Mutating a minibinder against a DUF4258 domain-containing protein

The target is a DUF4258 domain-containing protein from Actinomycetes.

Target sequence: MRIRVTRSARKYRIGNGHIIAALVSADAPIIDGDARTYVGVDDRGVALEIVVVPDDRRPGGWAVIHAMPTSYRIRSVGGEHREG

Starting binder sequence: MLEFLGIRAELRLIRRLIRRVRDPRIRPKLAPQFESITEEFRSFLRRVASSYERKLESGEDVDLEEIEQEMLQSREYREMLRKLRRLEREVRSQ

The predicted pose of the binder on its target:
Amino acid sequence: MRIRVTRSARKYRIGNGHIIAALVSADAPIIDGDARTYVGVDDRGVALEIVVVPDDRRPGGWAVIHAMPTSYRIRSVGGEHREG
Amino acid sequence: MLEFLGIRAELRLIRRLIRRVRDPRIRPKLAPQFESITEEFRSFLRRVASSYERKLESGEDVDLEEIEQEMLQSREYREMLRKLRRLEREVRSQ
């Protein structure tokens, strides 16, 4: 999978190295239409939610449009889990 | 494909097995070994991932499958897997 990181993915200021670290060690994605949602633990031990969509600029490529710590999910009871 | 390093699944398995060890003398010896391997894996991830940061910052793409192959071929990754499998055998013998 070829990825590019978009400006929209920088909303939570997750460094690109942390995005790569989480993606290469992520579980299988949740697929929703064209979007794929990965959850992975990065090199700091922080669980990240990362969303990719087909890249309009490169056929067969993917664009990271969202990267956020899973801890930023509001008040989901029992959903938080640290694995690494 | 992004479920391609099986080490995270193995880490989850071994953590569950350690939590089931009932002997209070054994469990404290196993948990630090597990944490050490996890930290070693994170340090490895950091080194590999940081080498691609500037490429992404410049707006170029990266190939995650090439990064996976670099990791799988490394002595560091193989040594971590060996340690993890040894720990798994120790935990299962309890």
């Amino acid at each position: 999978m070829r990825i590019r990181v978009t400006r929209s993915a920088r909303k939570y200021r997750i460094g690109n190295g942390h995005i790569i670290a989480a993606l290469v060690s992520a579980d299988a994605p949740i697929i929703d239409g064209d979007a794929r949602t990965y959850v992975g633990v990065d090199d700091r031990g922080v669980a990240l939610e990362i969303v990719v969509v087909p890249d309009d600029r490169r056929p067969g490529g993917w664009a990271v449009i969202h990267a956020m710590p899973t801890s930023y999910r509001i008040r989901s009871v029992g959903g938080e889990h640290r694995e690494g | 494909m992004l479920e391609f390093l099986g080490i995270r699944a193995e880490l989850r398995l071994i953590r569950r097995l350690i939590r089931r060890v009932r002997d209070p003398r054994i469990r404290p010896k196993l948990a630090p070994q597990f944490e050490s391997i996890t930290e070693e894996f994170r340090s490895f991830l950091r080194r590999v991932a940081s080498s691609y940061e500037r490429k992404l910052e410049s707006g170029e793409d990266v190939d995650l499958e090439e990064i996976e192959q670099e990791m799988l071929q490394s002595r560091e990754y193989r040594e971590m897997l060996r340690k993890l499998r040894r720990l798994e055998r120790e935990v299962r013998s309890q």

All structures and binding outcomes here are computed predictions, and none has been measured experimentally.

1. Q: Binder L64 packs against target M1, I3 and L23, and binder I67 against target V24. What do L64→I and I67→M do together? A: Predicted binding is about the same, so the starting design remains the incumbent. I64 keeps the backbone hydrogen bond to target M1 and packs against target I3, I20, L23 and V24, while M67 touches target I20 and V24. This hydrophobic patch seems to accept more than one shape of nonpolar side chain.

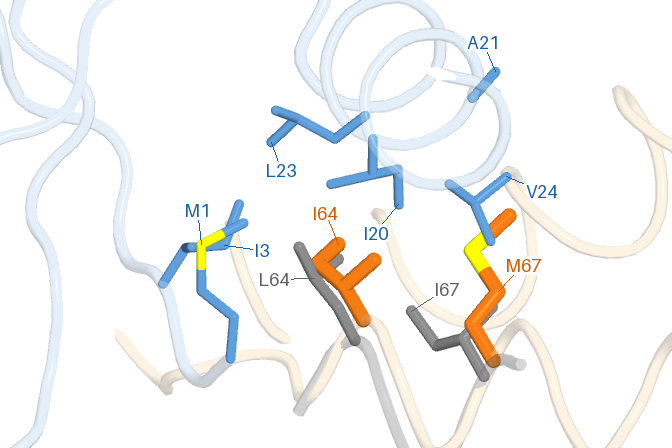
L64→I and I67→M beside target M1, I3, I20, L23 and V24, with old side chains gray, new ones orange and target residues blue. These views use one predicted model apiece and draw its polar contacts as dashes; the text follows the consensus of the predictions, so the two can differ.

2. Q: Binder D63 rests against target R2, and binder E65 grazes target M1. How do D63→Y and E65→H fare? A: The pair underperforms in silico and is dropped. The new residues touch the same partners, but binder D61 loses contact with target R58. Removing negative charge near the target's arginines may be the cost, though neither mutation is tested alone.

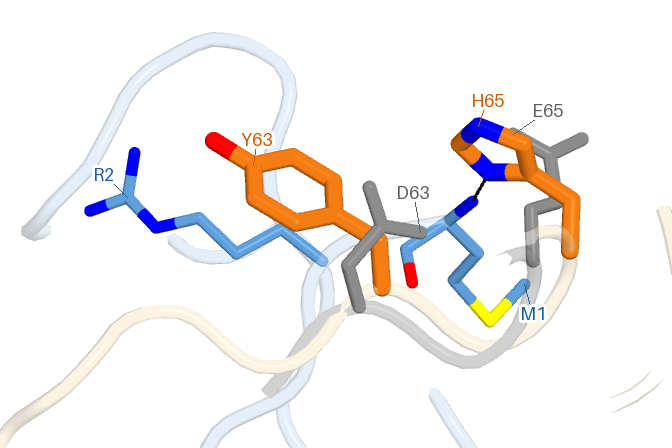
D63→Y and E65→H with target M1 and R2.

3. Q: In the first helix, binder R8 hydrogen-bonds to target S25 and V41; in the second, binder R42 packs against target D43 and G45. What follows from R8→E with R42→N? A: The variant is level with the incumbent in silico and is not kept. E8 only packs against target S25, and N42 against target D43, which binder L45 now touches too. The lost hydrogen bonds may matter little here, or the other changes may offset them.

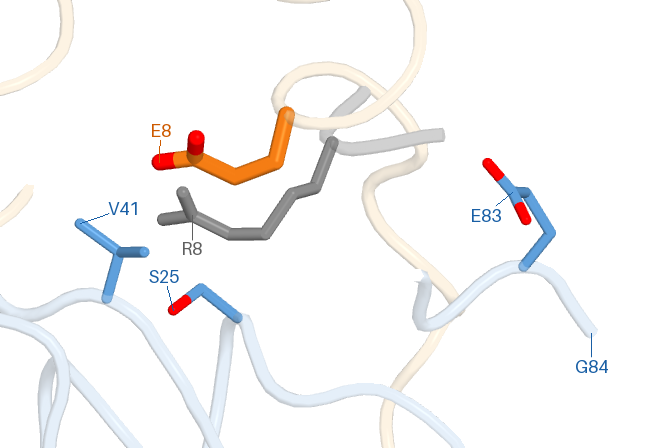
R8→E with target S25 and V41.

4. Q: Binder E3, in the opening loop, lies against target D27 and A28. What does E3→L do? A: Predicted binding hardly moves, and the incumbent stays. The leucine only brushes target L23, V24 and S25, and binder F4 leaves target V24. The added hydrophobic side chain apparently finds no snug site.

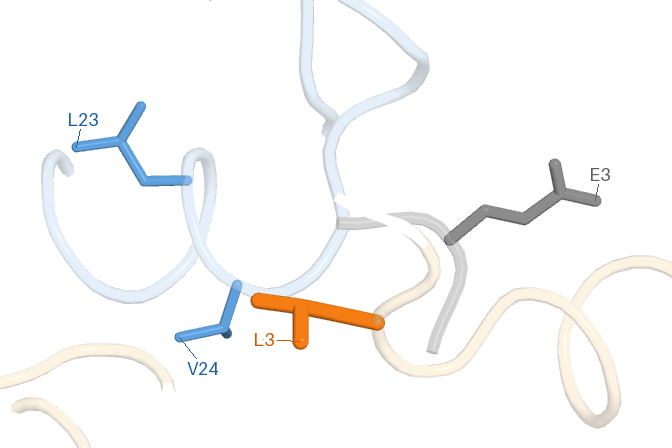
E3→L near target L23 and V24, with the old binder overlaid on the new pose.

5. Q: Binder F4 contacts target V24, and binder A49 sits against G17, I20 and A21 of a target helix. What happens with F4→Y and A49→L? A: Together they are predicted to destabilize the complex and are discarded. The pose shifts, Y4 makes only glancing contacts, and L49 touches target I20 and A21 but not G17. Leucine may be too bulky where the helices meet, although the tyrosine could also contribute.

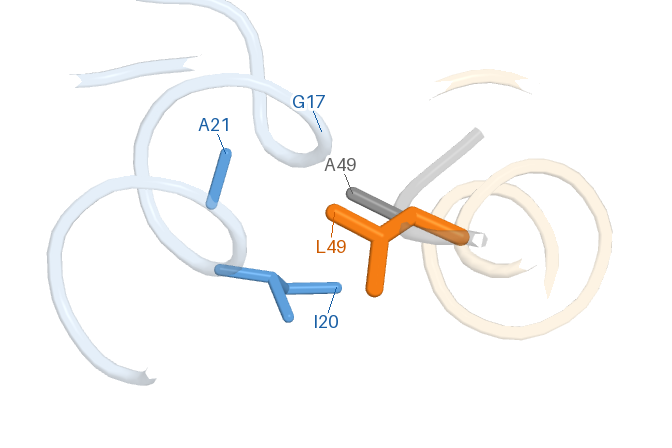
A49→L facing target G17, I20 and A21.

6. Q: Binder L5 and E65 make only faint contact with target V24 and M1, respectively. What comes of L5→I and E65→R? A: The computed result is much the same, so neither is retained. I5 has no consistent target contact, and R65 still just grazes target M1. Both positions look peripheral, which hints that D63→Y mattered more than E65→H in trial 2.

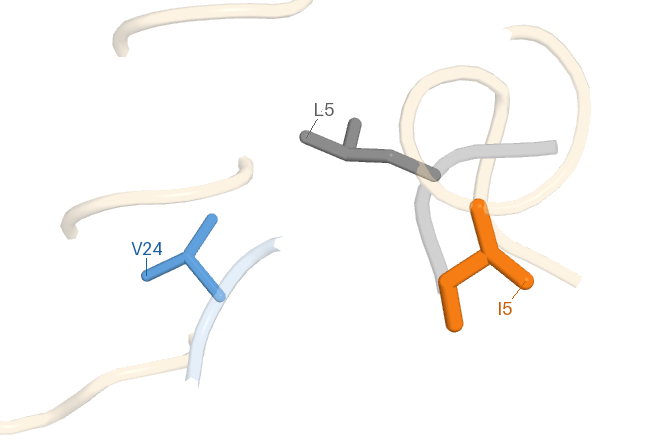
L5→I near target V24.

7. Q: Binder E53 packs against target N16 and G17 and hydrogen-bonds to the backbone of G17. What is the effect of E53→A? A: The mutant matches the incumbent in silico and is set aside. A53 retains only the contact with target N16, while binder L56 picks up target R4. The glutamate's hydrogen bond appears dispensable, perhaps because water can serve equally well.

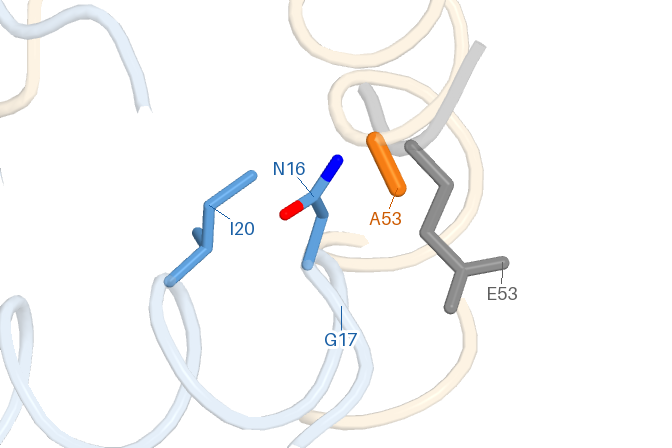
E53→A with target N16, G17 and I20.

8. Q: E3→G removes the binder side chain that lies against target D27 and A28. How does it compare? A: Predicted binding is essentially unchanged, and the incumbent stands. G3 makes no lasting target contact, and binder R8 loses its hydrogen bond to the target S25 backbone. With leucine and glycine both tolerated, position 3 probably contributes little.

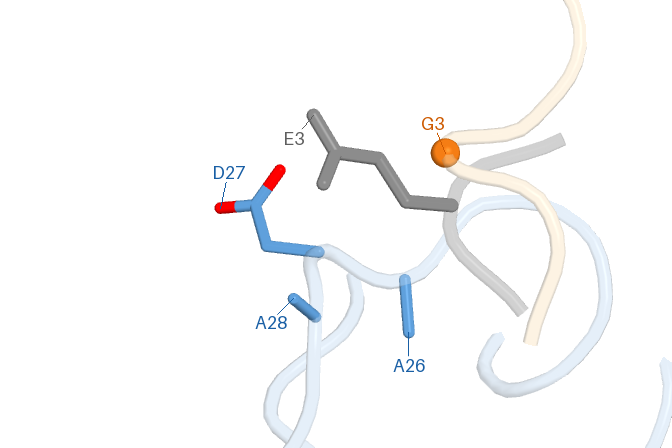
E3→G near target A26, D27 and A28.

9. Q: Binder R42 touches target D43 and G45, while the binder's loop residue D61 packs against target I3 and forms salt bridges with target R2 and R58. What do R42→N and D61→E bring? A: They are predicted to boost binding, and both enter the new incumbent. N42 and binder L45 pack against target D43. E61 keeps the same packing partners and the R2 salt bridge, but loses the R58 bridge and nears the like-charged target D55. Binder G59 gains a backbone hydrogen bond to target R58, and binder R8 trades target S25 for the backbone of target D42. The longer acid may let the loop settle better, but neither mutation can be credited alone.

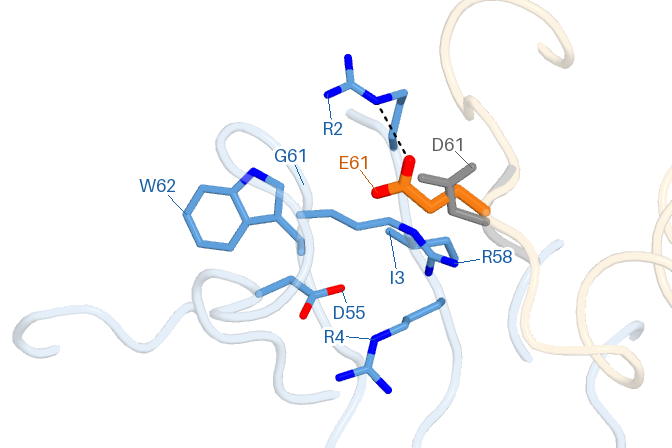
D61→E among target R2, I3, D55 and R58.

10. Q: Binder S51, in the second helix, has no persistent contact with the target. What does S51→P do? A: It outperforms the incumbent in silico and is carried forward. P51 makes no steady target contact either, but binder F41 and L45 now pack against target S25, and binder L56 against target I3. Binder A49 leaves target G17, and the hydrogen bonds from binder E53 and G59 disappear. Proline often bends a helix, so it may act indirectly by reseating this one on the target.

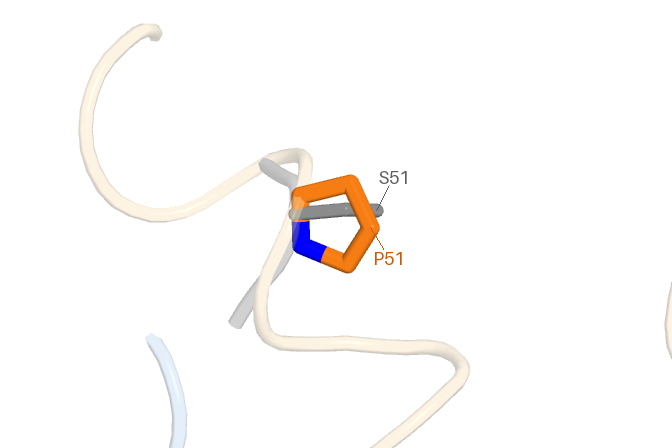
S51→P, with no target residue close enough to show.

11. Q: Binder L11 makes no regular target contact, and binder A49 now sits against target I20 and A21. How do L11→N and A49→V perform? A: The combination is predicted to diminish binding and is rejected. N11 hydrogen-bonds to the target V24 backbone, and V49 touches target G17 and I20. Binder R12 gains contacts at target A26 and D27, but binder R8 loses target V41 and D42. As in trial 5, crowding at position 49 is plausible, though replacing L11 could also loosen the binder's own packing.

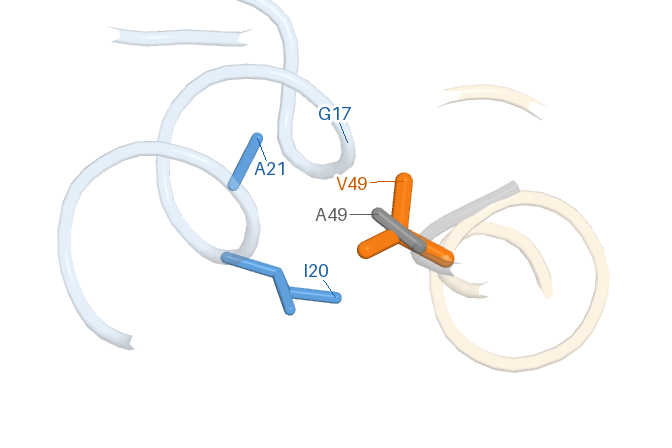
A49→V facing target G17, I20 and A21.

12. Q: In the incumbent, binder L2 only skims target M1, L23 and Y38. What is the result of L2→F? A: The two designs tie in silico, and leucine stays. F2 finds no steady partner on the target, suggesting that this end of the chain is too loosely held to exploit an aromatic ring.

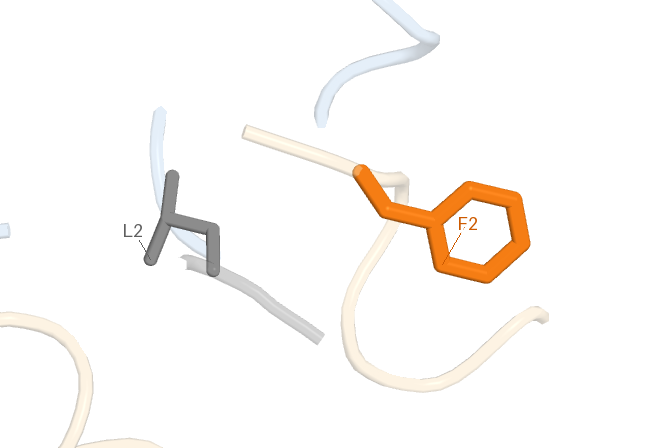
L2→F, with the old binder overlaid on the new pose and no target residue close enough to show.

13. Q: Binder F4 now packs against target A26 and Y38, and binder R8 hydrogen-bonds to the backbone of target V41 and D42. What do F4→P and R8→E do? A: This variant underperforms in silico and is abandoned. P4 loses steady contact with the target, E8 merely packs against target V41, and binder F41 and L45 leave target S25. Glutamate cannot donate hydrogen bonds to backbone carbonyls as arginine can. Yet R8→E was tolerated in trial 3, so the proline or the changed background may be responsible.

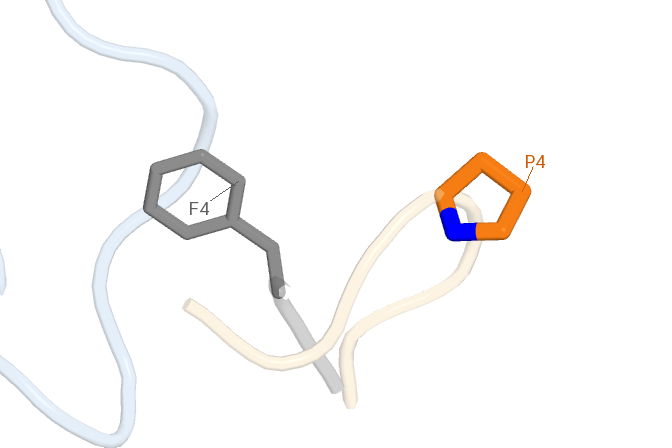
F4→P, with the old binder overlaid on the new pose and no target residue close enough to show.

14. Q: Binder R15, in the first helix, lightly touches target G84. What follows from R15→G? A: Binding is predicted to stay about level, and the mutation is not adopted. G15 has no stable target contact, and binder L45 slips off target S25. The arginine probably adds little to the interface.

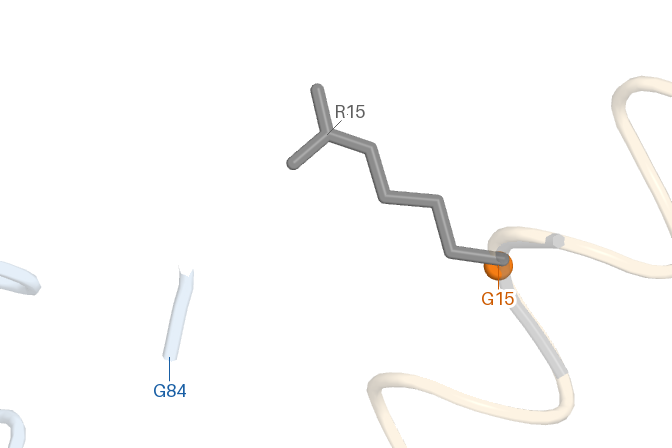
R15→G near target G84.

15. Q: Binder L45 packs against target A21, S25 and D43. How does L45→K fare? A: It is predicted to destabilize the complex, so leucine is kept. K45 packs against target A21 and V24 and hydrogen-bonds to target S25 and the V41 backbone. Binder R8 loses its bonds to target V41 and D42 and forms a salt bridge with target D27. The new polar contacts probably fail to repay partly burying a charge and displacing R8.

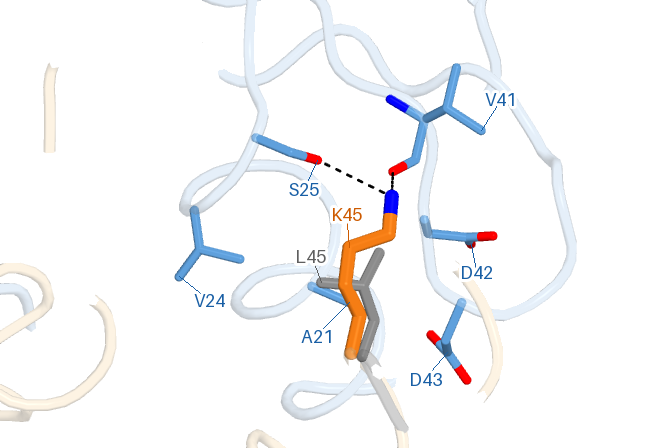
L45→K among target A21, V24, S25, V41, D42 and D43.

16. Q: The ring of binder F4 lies against target A26 and Y38. What does F4→N do? A: It makes little difference in silico, and the incumbent is unchanged. N4 only brushes target A26, D27 and A28. The ring thus seems optional, and its loss alone is unlikely to explain trial 13.

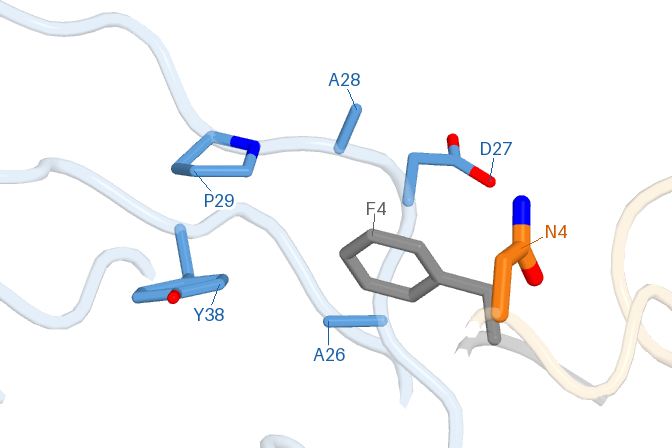
F4→N near target A26, D27, A28 and Y38.

The best design carries R42→N, S51→P and D61→E. It far outperforms the starting design in silico, and its interface is predicted with confidence.

Final binder sequence: MLEFLGIRAELRLIRRLIRRVRDPRIRPKLAPQFESITEEFNSFLRRVASPYERKLESGEEVDLEEIEQEMLQSREYREMLRKLRRLEREVRSQ

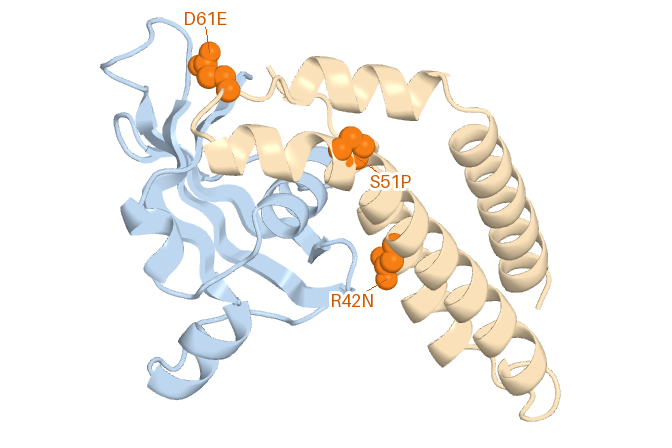
The final complex, with the target pale blue, the binder pale orange and the side chains that differ from the start as orange spheres.

The predictions favor nonpolar coverage of target I3, I20, A21, L23 and V24, supplied by binder L45, A49, L56, L64, I67 and M71. Positions 64 and 67 tolerate a change of hydrophobic shape. Position 45 prefers leucine to lysine, and alanine is the safest choice at 49, although larger residues there were only tried alongside other mutations. Proline at 51 is favored, apparently through its effect on the second helix.

Around that core, the models favor an acidic binder loop facing the target's arginines. In the final complex, binder E61 forms salt bridges with both target R2 and R58, binder D63 lies against target R2, and the backbones of binder V62 and L64 hydrogen-bond to target I3 and M1. Elsewhere the charges are reversed: binder R12 and R46 pair with target D27 and D43. Binder N42 also touches target D43, and binder R8 bonds to the backbone of target V41 and D42.

Binder positions 2, 3, 15 and 53 appear permissive, and position 4 accepts asparagine. The predictions argue against lysine at 45 and, less firmly, against added bulk at 49, removing the loop's negative charge, or combining proline at 4 with glutamate at 8.